A nanobody against bacterial serine acetyltransferase

The surface that the starting nanobody covered on bacterial serine acetyltransferase was a patch of loops, offering tyrosine rings, small aliphatic side chains and exposed backbone, with a leucine and an arginine at the end of the chain. The binder met it with CDR2, CDR3 and some framework residues.

Target sequence: MLRKLNSLIKWIFSNDFRCGISYLRKRNIKFPHPIGIVIGKNVELGNNCTIYQNVTIGAKTEKDAKLKLYPKIGNNVVIGANALIIGDIKIGNNSYIGAGSVVLKDVDEGSVVVGNPAKVLR

Starting nanobody: DVQLVESGGGLVQPGGSLRLSCAASGRTFSTYFYGWFRQAPGKAREFVVAILPNGLTADAVSLEGRFTISRDNAKNTVYLQINSLRPEDTAVYYCASGEQLSGGDDSSGIRADYWGQGTLVTVSS

A model of the two together, with the target as the first chain:
Amino acid sequence: MLRKLNSLIKWIFSNDFRCGISYLRKRNIKFPHPIGIVIGKNVELGNNCTIYQNVTIGAKTEKDAKLKLYPKIGNNVVIGANALIIGDIKIGNNSYIGAGSVVLKDVDEGSVVVGNPAKVLR
Amino acid sequence: DVQLVESGGGLVQPGGSLRLSCAASGRTFSTYFYGWFRQAPGKAREFVVAILPNGLTADAVSLEGRFTISRDNAKNTVYLQINSLRPEDTAVYYCASGEQLSGGDDSSGIRADYWGQGTLVTVSS
Repeated sequence: MLRKLNSLIKWIFSNDFRCGISYLRKRNIKFPHPIGIVIGKNVELGNNCTIYQNVTIGAKTEKDAKLKLYPKIGNNVVIGANALIIGDIKIGNNSYIGAGSVVLKDVDEGSVVVGNPAKVLR
Repeated sequence: DVQLVESGGGLVQPGGSLRLSCAASGRTFSTYFYGWFRQAPGKAREFVVAILPNGLTADAVSLEGRFTISRDNAKNTVYLQINSLRPEDTAVYYCASGEQLSGGDDSSGIRADYWGQGTLVTVSS
């Protein structure tokens, strides 16, 4: 069995990638532990992000989903395990979203945020 | 398991500078975050500064940028540079680490999995 095929099987059966597998691969998104991840249909992701297990990125409500009000995430963002990134918000390039964080507001470029609700650690 | 050993503490005069070291042993140095915390007599332990595997750093706003963290992956060592020392910086300084930086439930707001035993810094008035 090819290692590449085994990895794709884990992505398909262990996660909910509504934005599409091709979209994620084209952007070189890394999943160190590809399990329990939900990425909404119209989430925007930059290149080279790292997304840990049990992360949810999505619209705030069903109404917002229909209006395509989804998170917009920049390049080189690290999203720690169990983080929630919800709503029509922007996550700046090179940011770090700490594990377990609940991100409901914009995150400026190069910021480290932690907590529920997430706050800048500076 | 990660073992952390701090060194470099001592007595310093106000306005001086000091560099603390944290020697890390174990199998996961390059993939873990490292940070410094401190605990003054009679006070809760508080977050000082952290460095992430990707090189990003974060520090406590109340410390006004006087504390700088760096890491030397070749030596498995993390450093804390403390400048413009004040009597209120007197504390036991702890090196700490973990796989992923996360929020905590204490006043520091940061959780860590591994801790050193600490090194005392005394700033004489």

All structures and outcomes here came from computational prediction, not from an assay. Numbering runs sequentially along each chain rather than by an antibody scheme. Every substitution was in the binder. Each mutant was built on the running best and compared with it, and its substitutions were carried forward only if it did better.

(1) The first mutant combined leucine 56 to threonine in CDR2 with serine 102 to leucine and serine 108 to glycine in CDR3. Predicted binding was improved, making it the running best. Leu56 had rested on target Val112, whereas Thr56 lay against target Gly110 and hydrogen-bonded to the backbone of target Asn94. Leu102 kept the contact with target Ala99, which binder Gln100 lost, and Gly108 grazed target Leu121. Binder Asn54 gained hydrogen bonds to target Asn76 and Ser95. Better polar pairing plausibly helped, but no substitution could be credited alone.

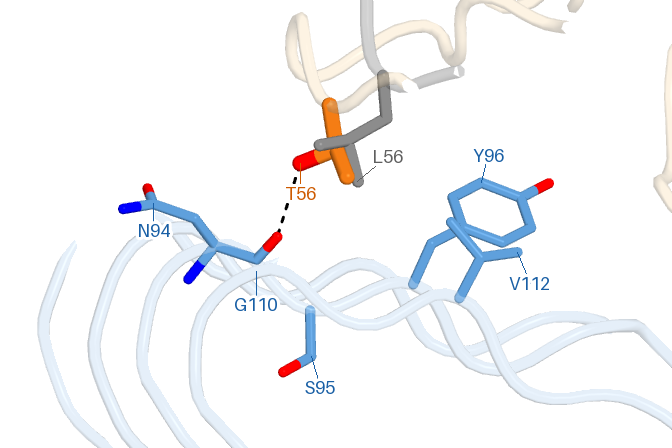
Leucine 56 to threonine near target Asn94, Gly110 and Val112, with the old side chain gray, the new one orange and the target blue. The close-ups each come from a single predicted structure, whose polar contacts are dashed; the text counts only contacts that most of the models share.

(2) Threonine 57 to lysine, alanine 58 to proline and aspartate 59 to serine, all in CDR2, were predicted to diminish binding greatly. No reliable complex emerged. Ala58 had sat against target Val112, while its neighbors only brushed the target. Proline may have distorted the backbone, though the charge changes could also have mattered.

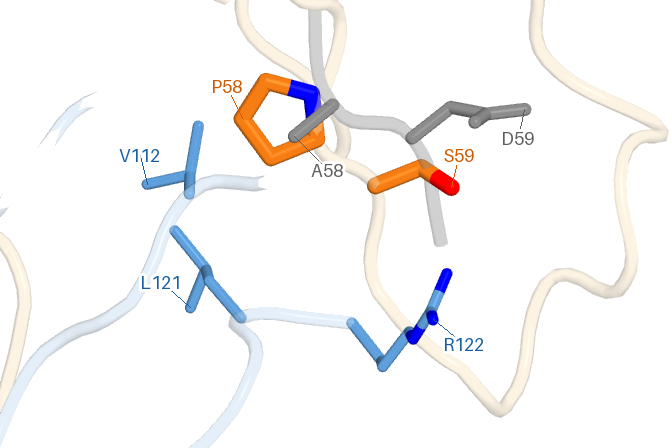
Alanine 58 to proline and aspartate 59 to serine beside target Val112, Leu121 and Arg122.

(3) With asparagine 54 to valine in CDR2, plus leucine 102 to phenylalanine and glycine 103 to valine in CDR3, predicted affinity decreased sharply. The binder could not be placed with confidence. Asn54 had touched target Val78 and hydrogen-bonded to the backbone of target Asn76 and Ser95. Valine's side chain cannot form such bonds, one possible cause among the three changes.

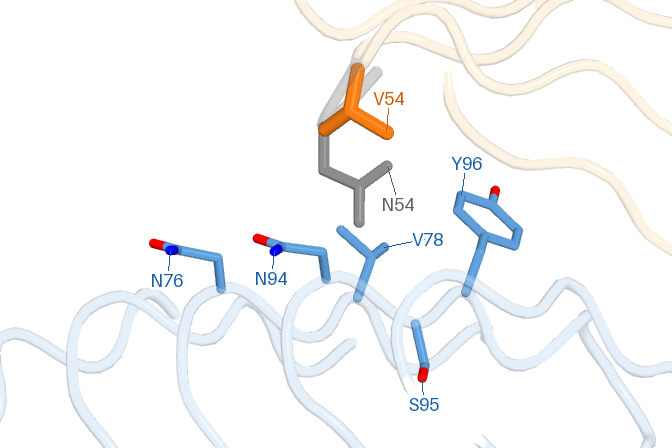
Asparagine 54 to valine among target Asn76, Val78 and Ser95.

(4) Glutamine 100 to glutamate, alone in CDR3, was predicted to be strongly deleterious. The binding geometry became uncertain. Gln100 had leaned on target Tyr52 and hydrogen-bonded to the backbone of target Ala81. Glutamate has nearly the same shape but is charged and lacks a hydrogen-bond donor, suggesting that the neutral amide mattered.

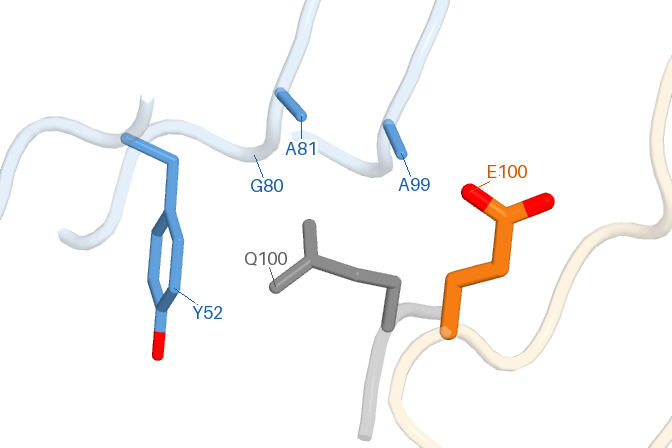
Glutamine 100 to glutamate, laid onto the earlier pose near target Tyr52, Ala81 and Ala99.

(5) This mutant paired leucine 52 to isoleucine in CDR2 with glycine 103 to methionine in CDR3. Predicted binding was greatly reduced, and no dependable pose was found. Binder Leu52 had lain against target Tyr96 and Val112, and Gly103 had skimmed target Val114. Isoleucine's branching near the backbone or methionine's length might have fitted poorly.

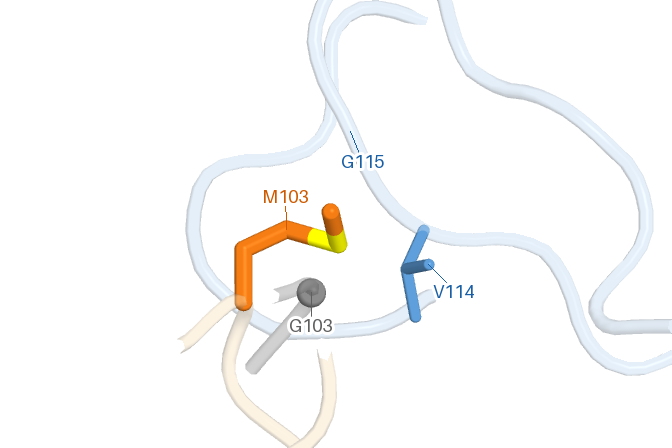
Glycine 103 to methionine beside target Val114 and Gly115.

(6) Leucine 52 to phenylalanine and glycine 103 to asparagine were predicted to boost binding, and this mutant became the running best. Phe52 kept the contacts with target Tyr96 and Val112, and Asn103 settled against target Gly115. Binder Phe47 also reached target Arg122, and binder Leu101 reached target Gly98. An aromatic ring may have covered this hydrophobic patch more fully, although its effect was not separated from that of Asn103.

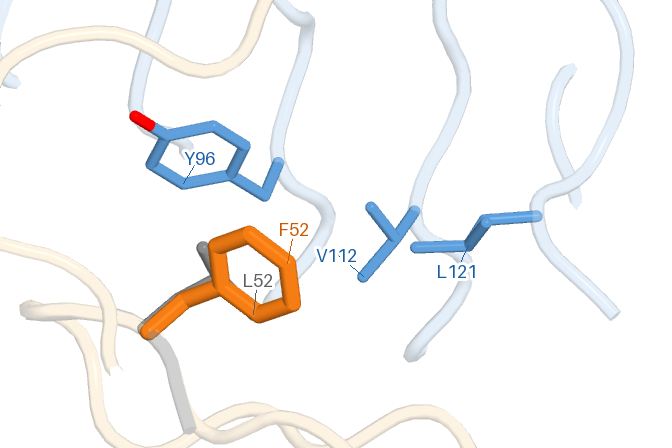
Leucine 52 to phenylalanine with target Tyr96, Val112 and Leu121.

(7) Changing glutamine 100 to phenylalanine greatly decreased predicted affinity. The resulting complex was unreliable. Gln100 had contacted target Ala99 and bonded to the backbone of target Ala81. Phenylalanine, like glutamate, cannot donate a side-chain hydrogen bond, which could explain both results.

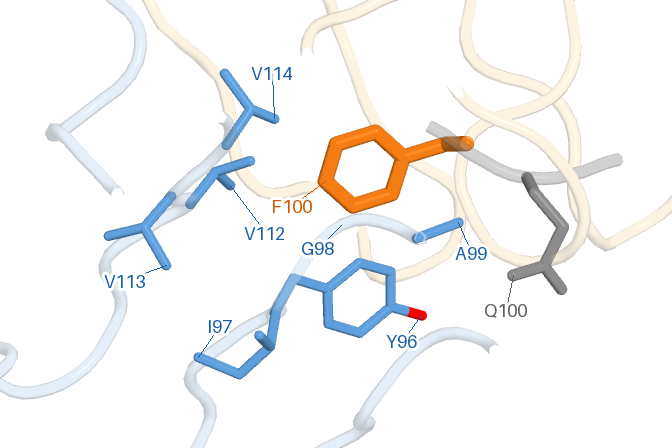
Glutamine 100 to phenylalanine near target Tyr96, Gly98 and Ala99.

(8) Phenylalanine 52 to leucine came with leucine 101 to phenylalanine and asparagine 103 to proline in CDR3. The combination was predicted to be severely deleterious and gave no trustworthy pose. Leu101 had nestled among target Tyr96, Gly98 and Val114, with a backbone hydrogen bond to target Ala99. This mutant altered that anchor and both positions changed in mutant 6, so the cause remained unresolved.

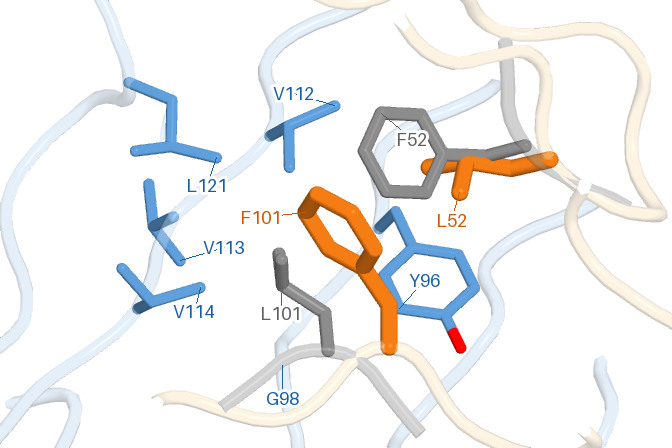
Leucine 101 to phenylalanine and phenylalanine 52 to leucine around target Tyr96, Val112 and Val114.

(9) For leucine 101 to isoleucine alone, predicted binding was much reduced. Ile101 retained the backbone bond to target Ala99 and the contacts with target Tyr96 and Val114, but no longer reached target Gly98. Because the two side chains are isomers, shape rather than hydrophobicity probably decided the result.

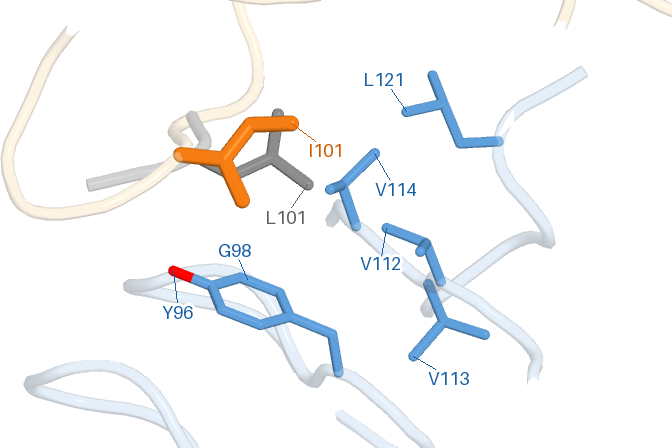
Leucine 101 to isoleucine among target Tyr96, Gly98 and Val114.

(10) Threonine 57 to leucine, leucine 102 to phenylalanine and isoleucine 110 to alanine in CDR3 were predicted to diminish binding. Leu57 stayed peripheral, Phe102 still met target Ala99, and Ala110 still met target Leu121. New backbone bonds formed along CDR3, but binder Pro53, Thr56 and Ala58 lost contact with target Tyr96, Gly110 and Leu121, respectively. A looser CDR2 may have outweighed the gains.

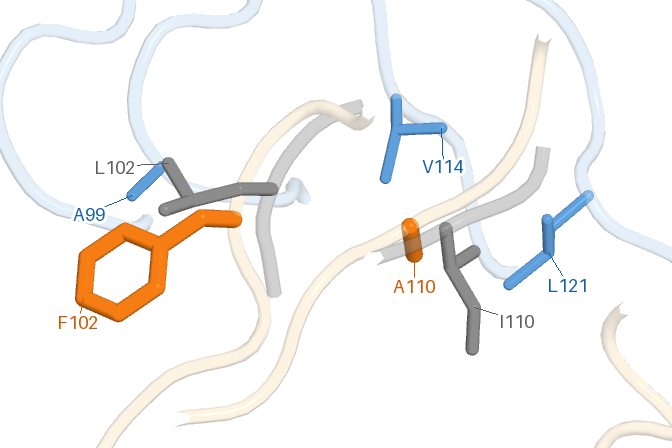
Isoleucine 110 to alanine and leucine 102 to phenylalanine near target Ala99, Val114 and Leu121.

(11) Predicted affinity decreased with threonine 56 to valine and leucine 101 to phenylalanine. Val56 touched target Gly110 and Val112 but lacked the hydroxyl for bonding to target Asn94. Phe101 traded target Gly98 for Leu121. Binder Phe47 left target Arg122, while binder Val61 bonded to that residue's backbone and binder Glu99 reached target His33 and Tyr52. The new contacts apparently did not compensate for those lost.

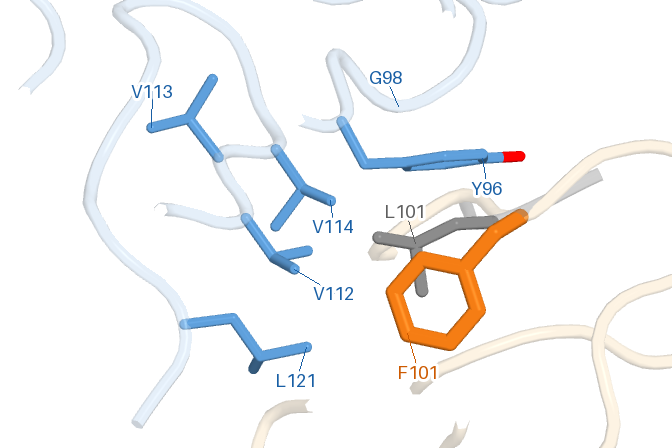
Leucine 101 to phenylalanine with target Tyr96, Gly98, Val114 and Leu121.

(12) Serine 107 to glycine in CDR3 was predicted to be beneficial, and this mutant took over as the running best. Neither residue made a lasting contact with the target, so the contacts did not explain the gain. Glycine may have let the loop adopt a more favorable backbone conformation.

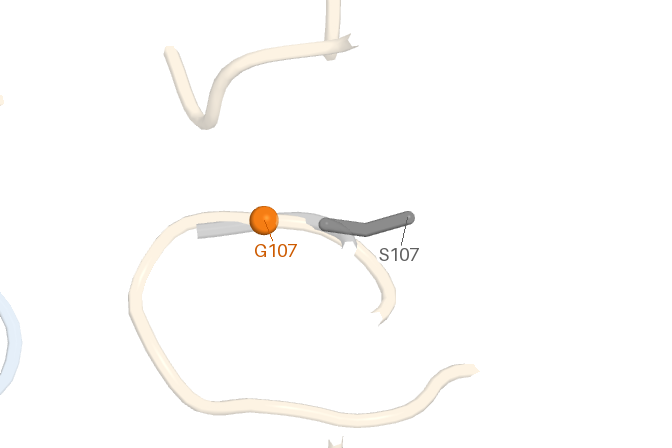
Serine 107 to glycine, with no target residue close enough to be drawn.

(13) In CDR3, glycine 109 to arginine and isoleucine 110 to tyrosine greatly reduced predicted binding. The binder's placement became uncertain. Gly109 had lightly touched target Val114, and Ile110 had rested on target Leu121. Both replacements were larger and more polar, and may have crowded this nonpolar surface.

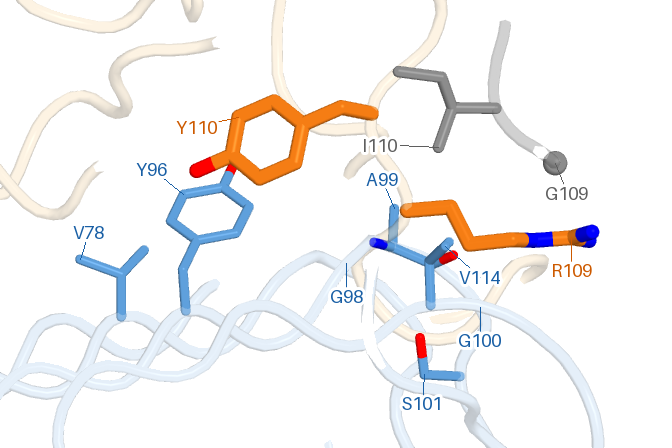
Isoleucine 110 to tyrosine and glycine 109 to arginine, laid onto the earlier pose near target Tyr96, Ala99 and Val114.

(14) Proline 53 to asparagine and threonine 56 to isoleucine in CDR2, together with leucine 101 to glutamate, were predicted to be highly deleterious. No credible complex was obtained. Pro53 had lain against target Tyr96, and Thr56 had bonded to target Asn94. Glutamate would also have brought a charge into the hydrophobic site of Leu101, so any of the three could have contributed.

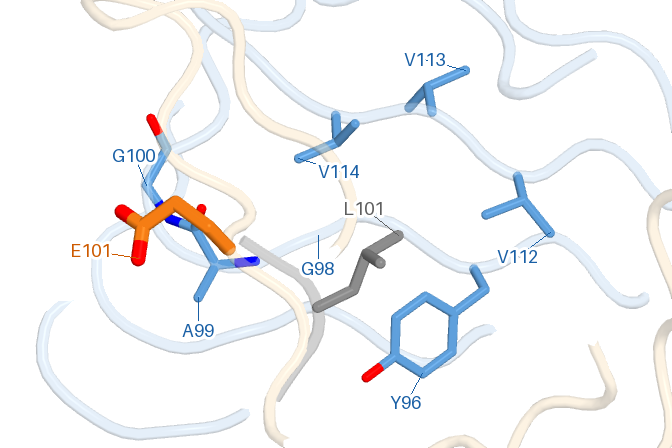
Leucine 101 to glutamate, laid onto the earlier pose among target Tyr96, Gly98 and Val114.

(15) When asparagine 54 to aspartate was combined with isoleucine 110 to lysine, predicted affinity decreased steeply. The pose could not be established. Aspartate lacks the donor that Asn54 had offered to the backbone of target Asn76 and Ser95, and lysine would have put a charge near target Leu121. Either could account for the loss.

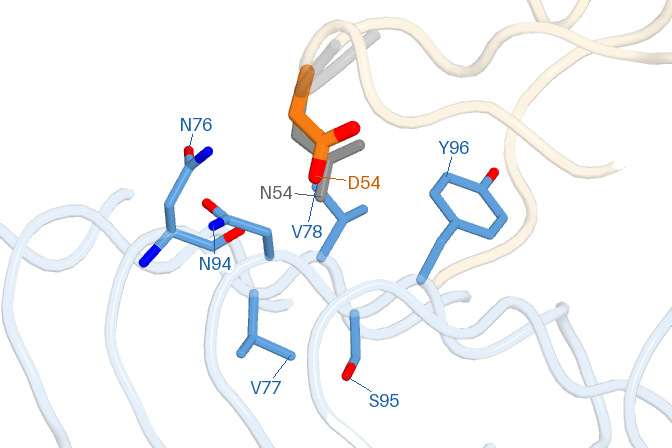
Asparagine 54 to aspartate, laid onto the earlier pose beside target Asn76, Val78 and Ser95.

(16) Glycine 108 to serine, restoring the starting residue, was predicted to diminish binding greatly. Gly108 had just reached target Leu121, whereas Ser108 made no persistent contact. Binder Phe52 lost a contact it had by then acquired with target Leu121, although binder Leu102 gained one with target Ala99. This suggested an indirect effect through loop shape.

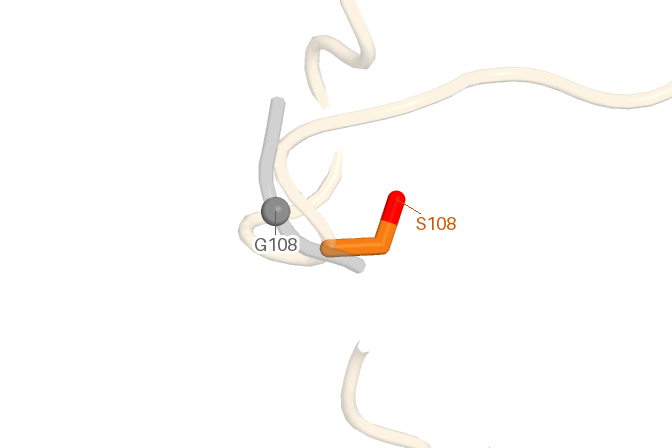
Glycine 108 to serine, with the old binder laid onto the new pose and no target residue close enough to be drawn.

(17) The single substitution isoleucine 110 to leucine left predicted binding much reduced. Leu110 still touched target Leu121, but binder Phe52 no longer did. The exact shape of isoleucine may have supported the packing around it.

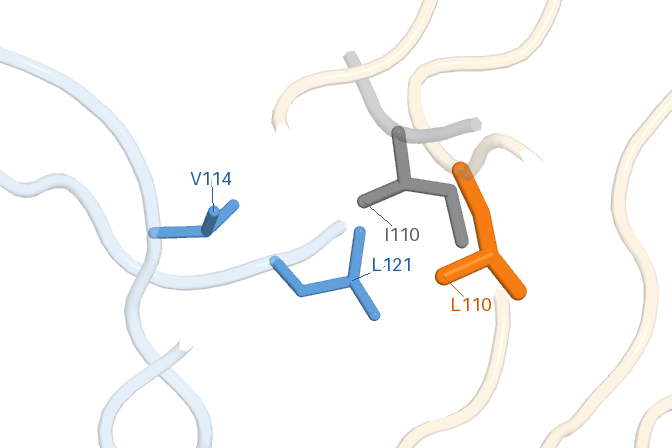
Isoleucine 110 to leucine beside target Val114 and Leu121.

(18) Glycine 108 to leucine was predicted to be strongly deleterious. Like serine, leucine found no stable target contact, and again binder Phe52 lost target Leu121 while binder Leu102 gained target Ala99. With polar and nonpolar side chains behaving alike, the loop probably depended on glycine's small size or backbone freedom.

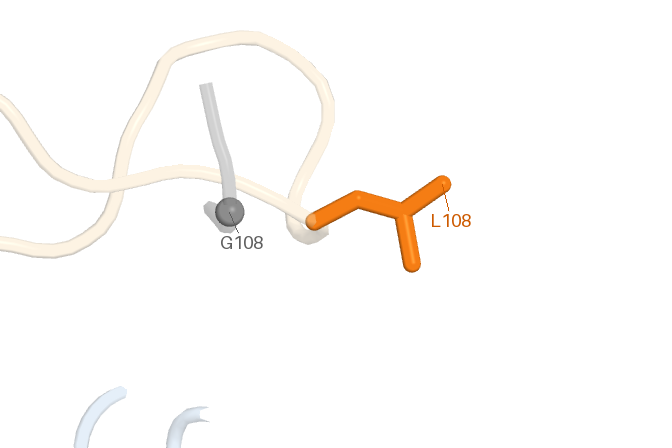
Glycine 108 to leucine, with the old binder laid onto the new pose and no target residue close enough to be drawn.

The best design overall was mutant 12, which carried Phe52, Thr56, Leu102, Asn103, Gly107 and Gly108. Its predicted binding was greatly improved over the start, and its interface was modelled with confidence.

Final nanobody: DVQLVESGGGLVQPGGSLRLSCAASGRTFSTYFYGWFRQAPGKAREFVVAIFPNGTTADAVSLEGRFTISRDNAKNTVYLQINSLRPEDTAVYYCASGEQLLNGDDGGGIRADYWGQGTLVTVSS

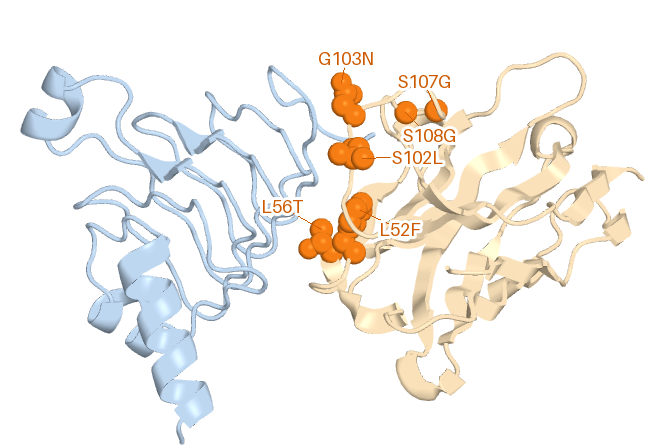
The final complex, with the target pale blue, the binder pale orange and side chains that differ from the start as orange spheres.

The predictions favored closely fitted hydrophobic side chains over target Tyr96, Val112, Val114 and Leu121. Binder Leu101 and Ile110 were preferred even to their isomers, and were joined by Phe52, Pro53, Ala58 and framework Phe47. Around this patch, they favored neutral hydrogen-bond donors facing the target's backbone: binder Gln100 to Ala81, Asn54 to Asn76 and Ser95, and Thr56 to Asn94. Evidence for binder positions 52, 54 and 56 came only from combined substitutions. Glycine was favored at binder positions 107 and 108, probably for loop shape. The predictions argued against removing those donors, placing charges on the hydrophobic patch, reshaping Leu101 or Ile110, and adding a side chain at position 108.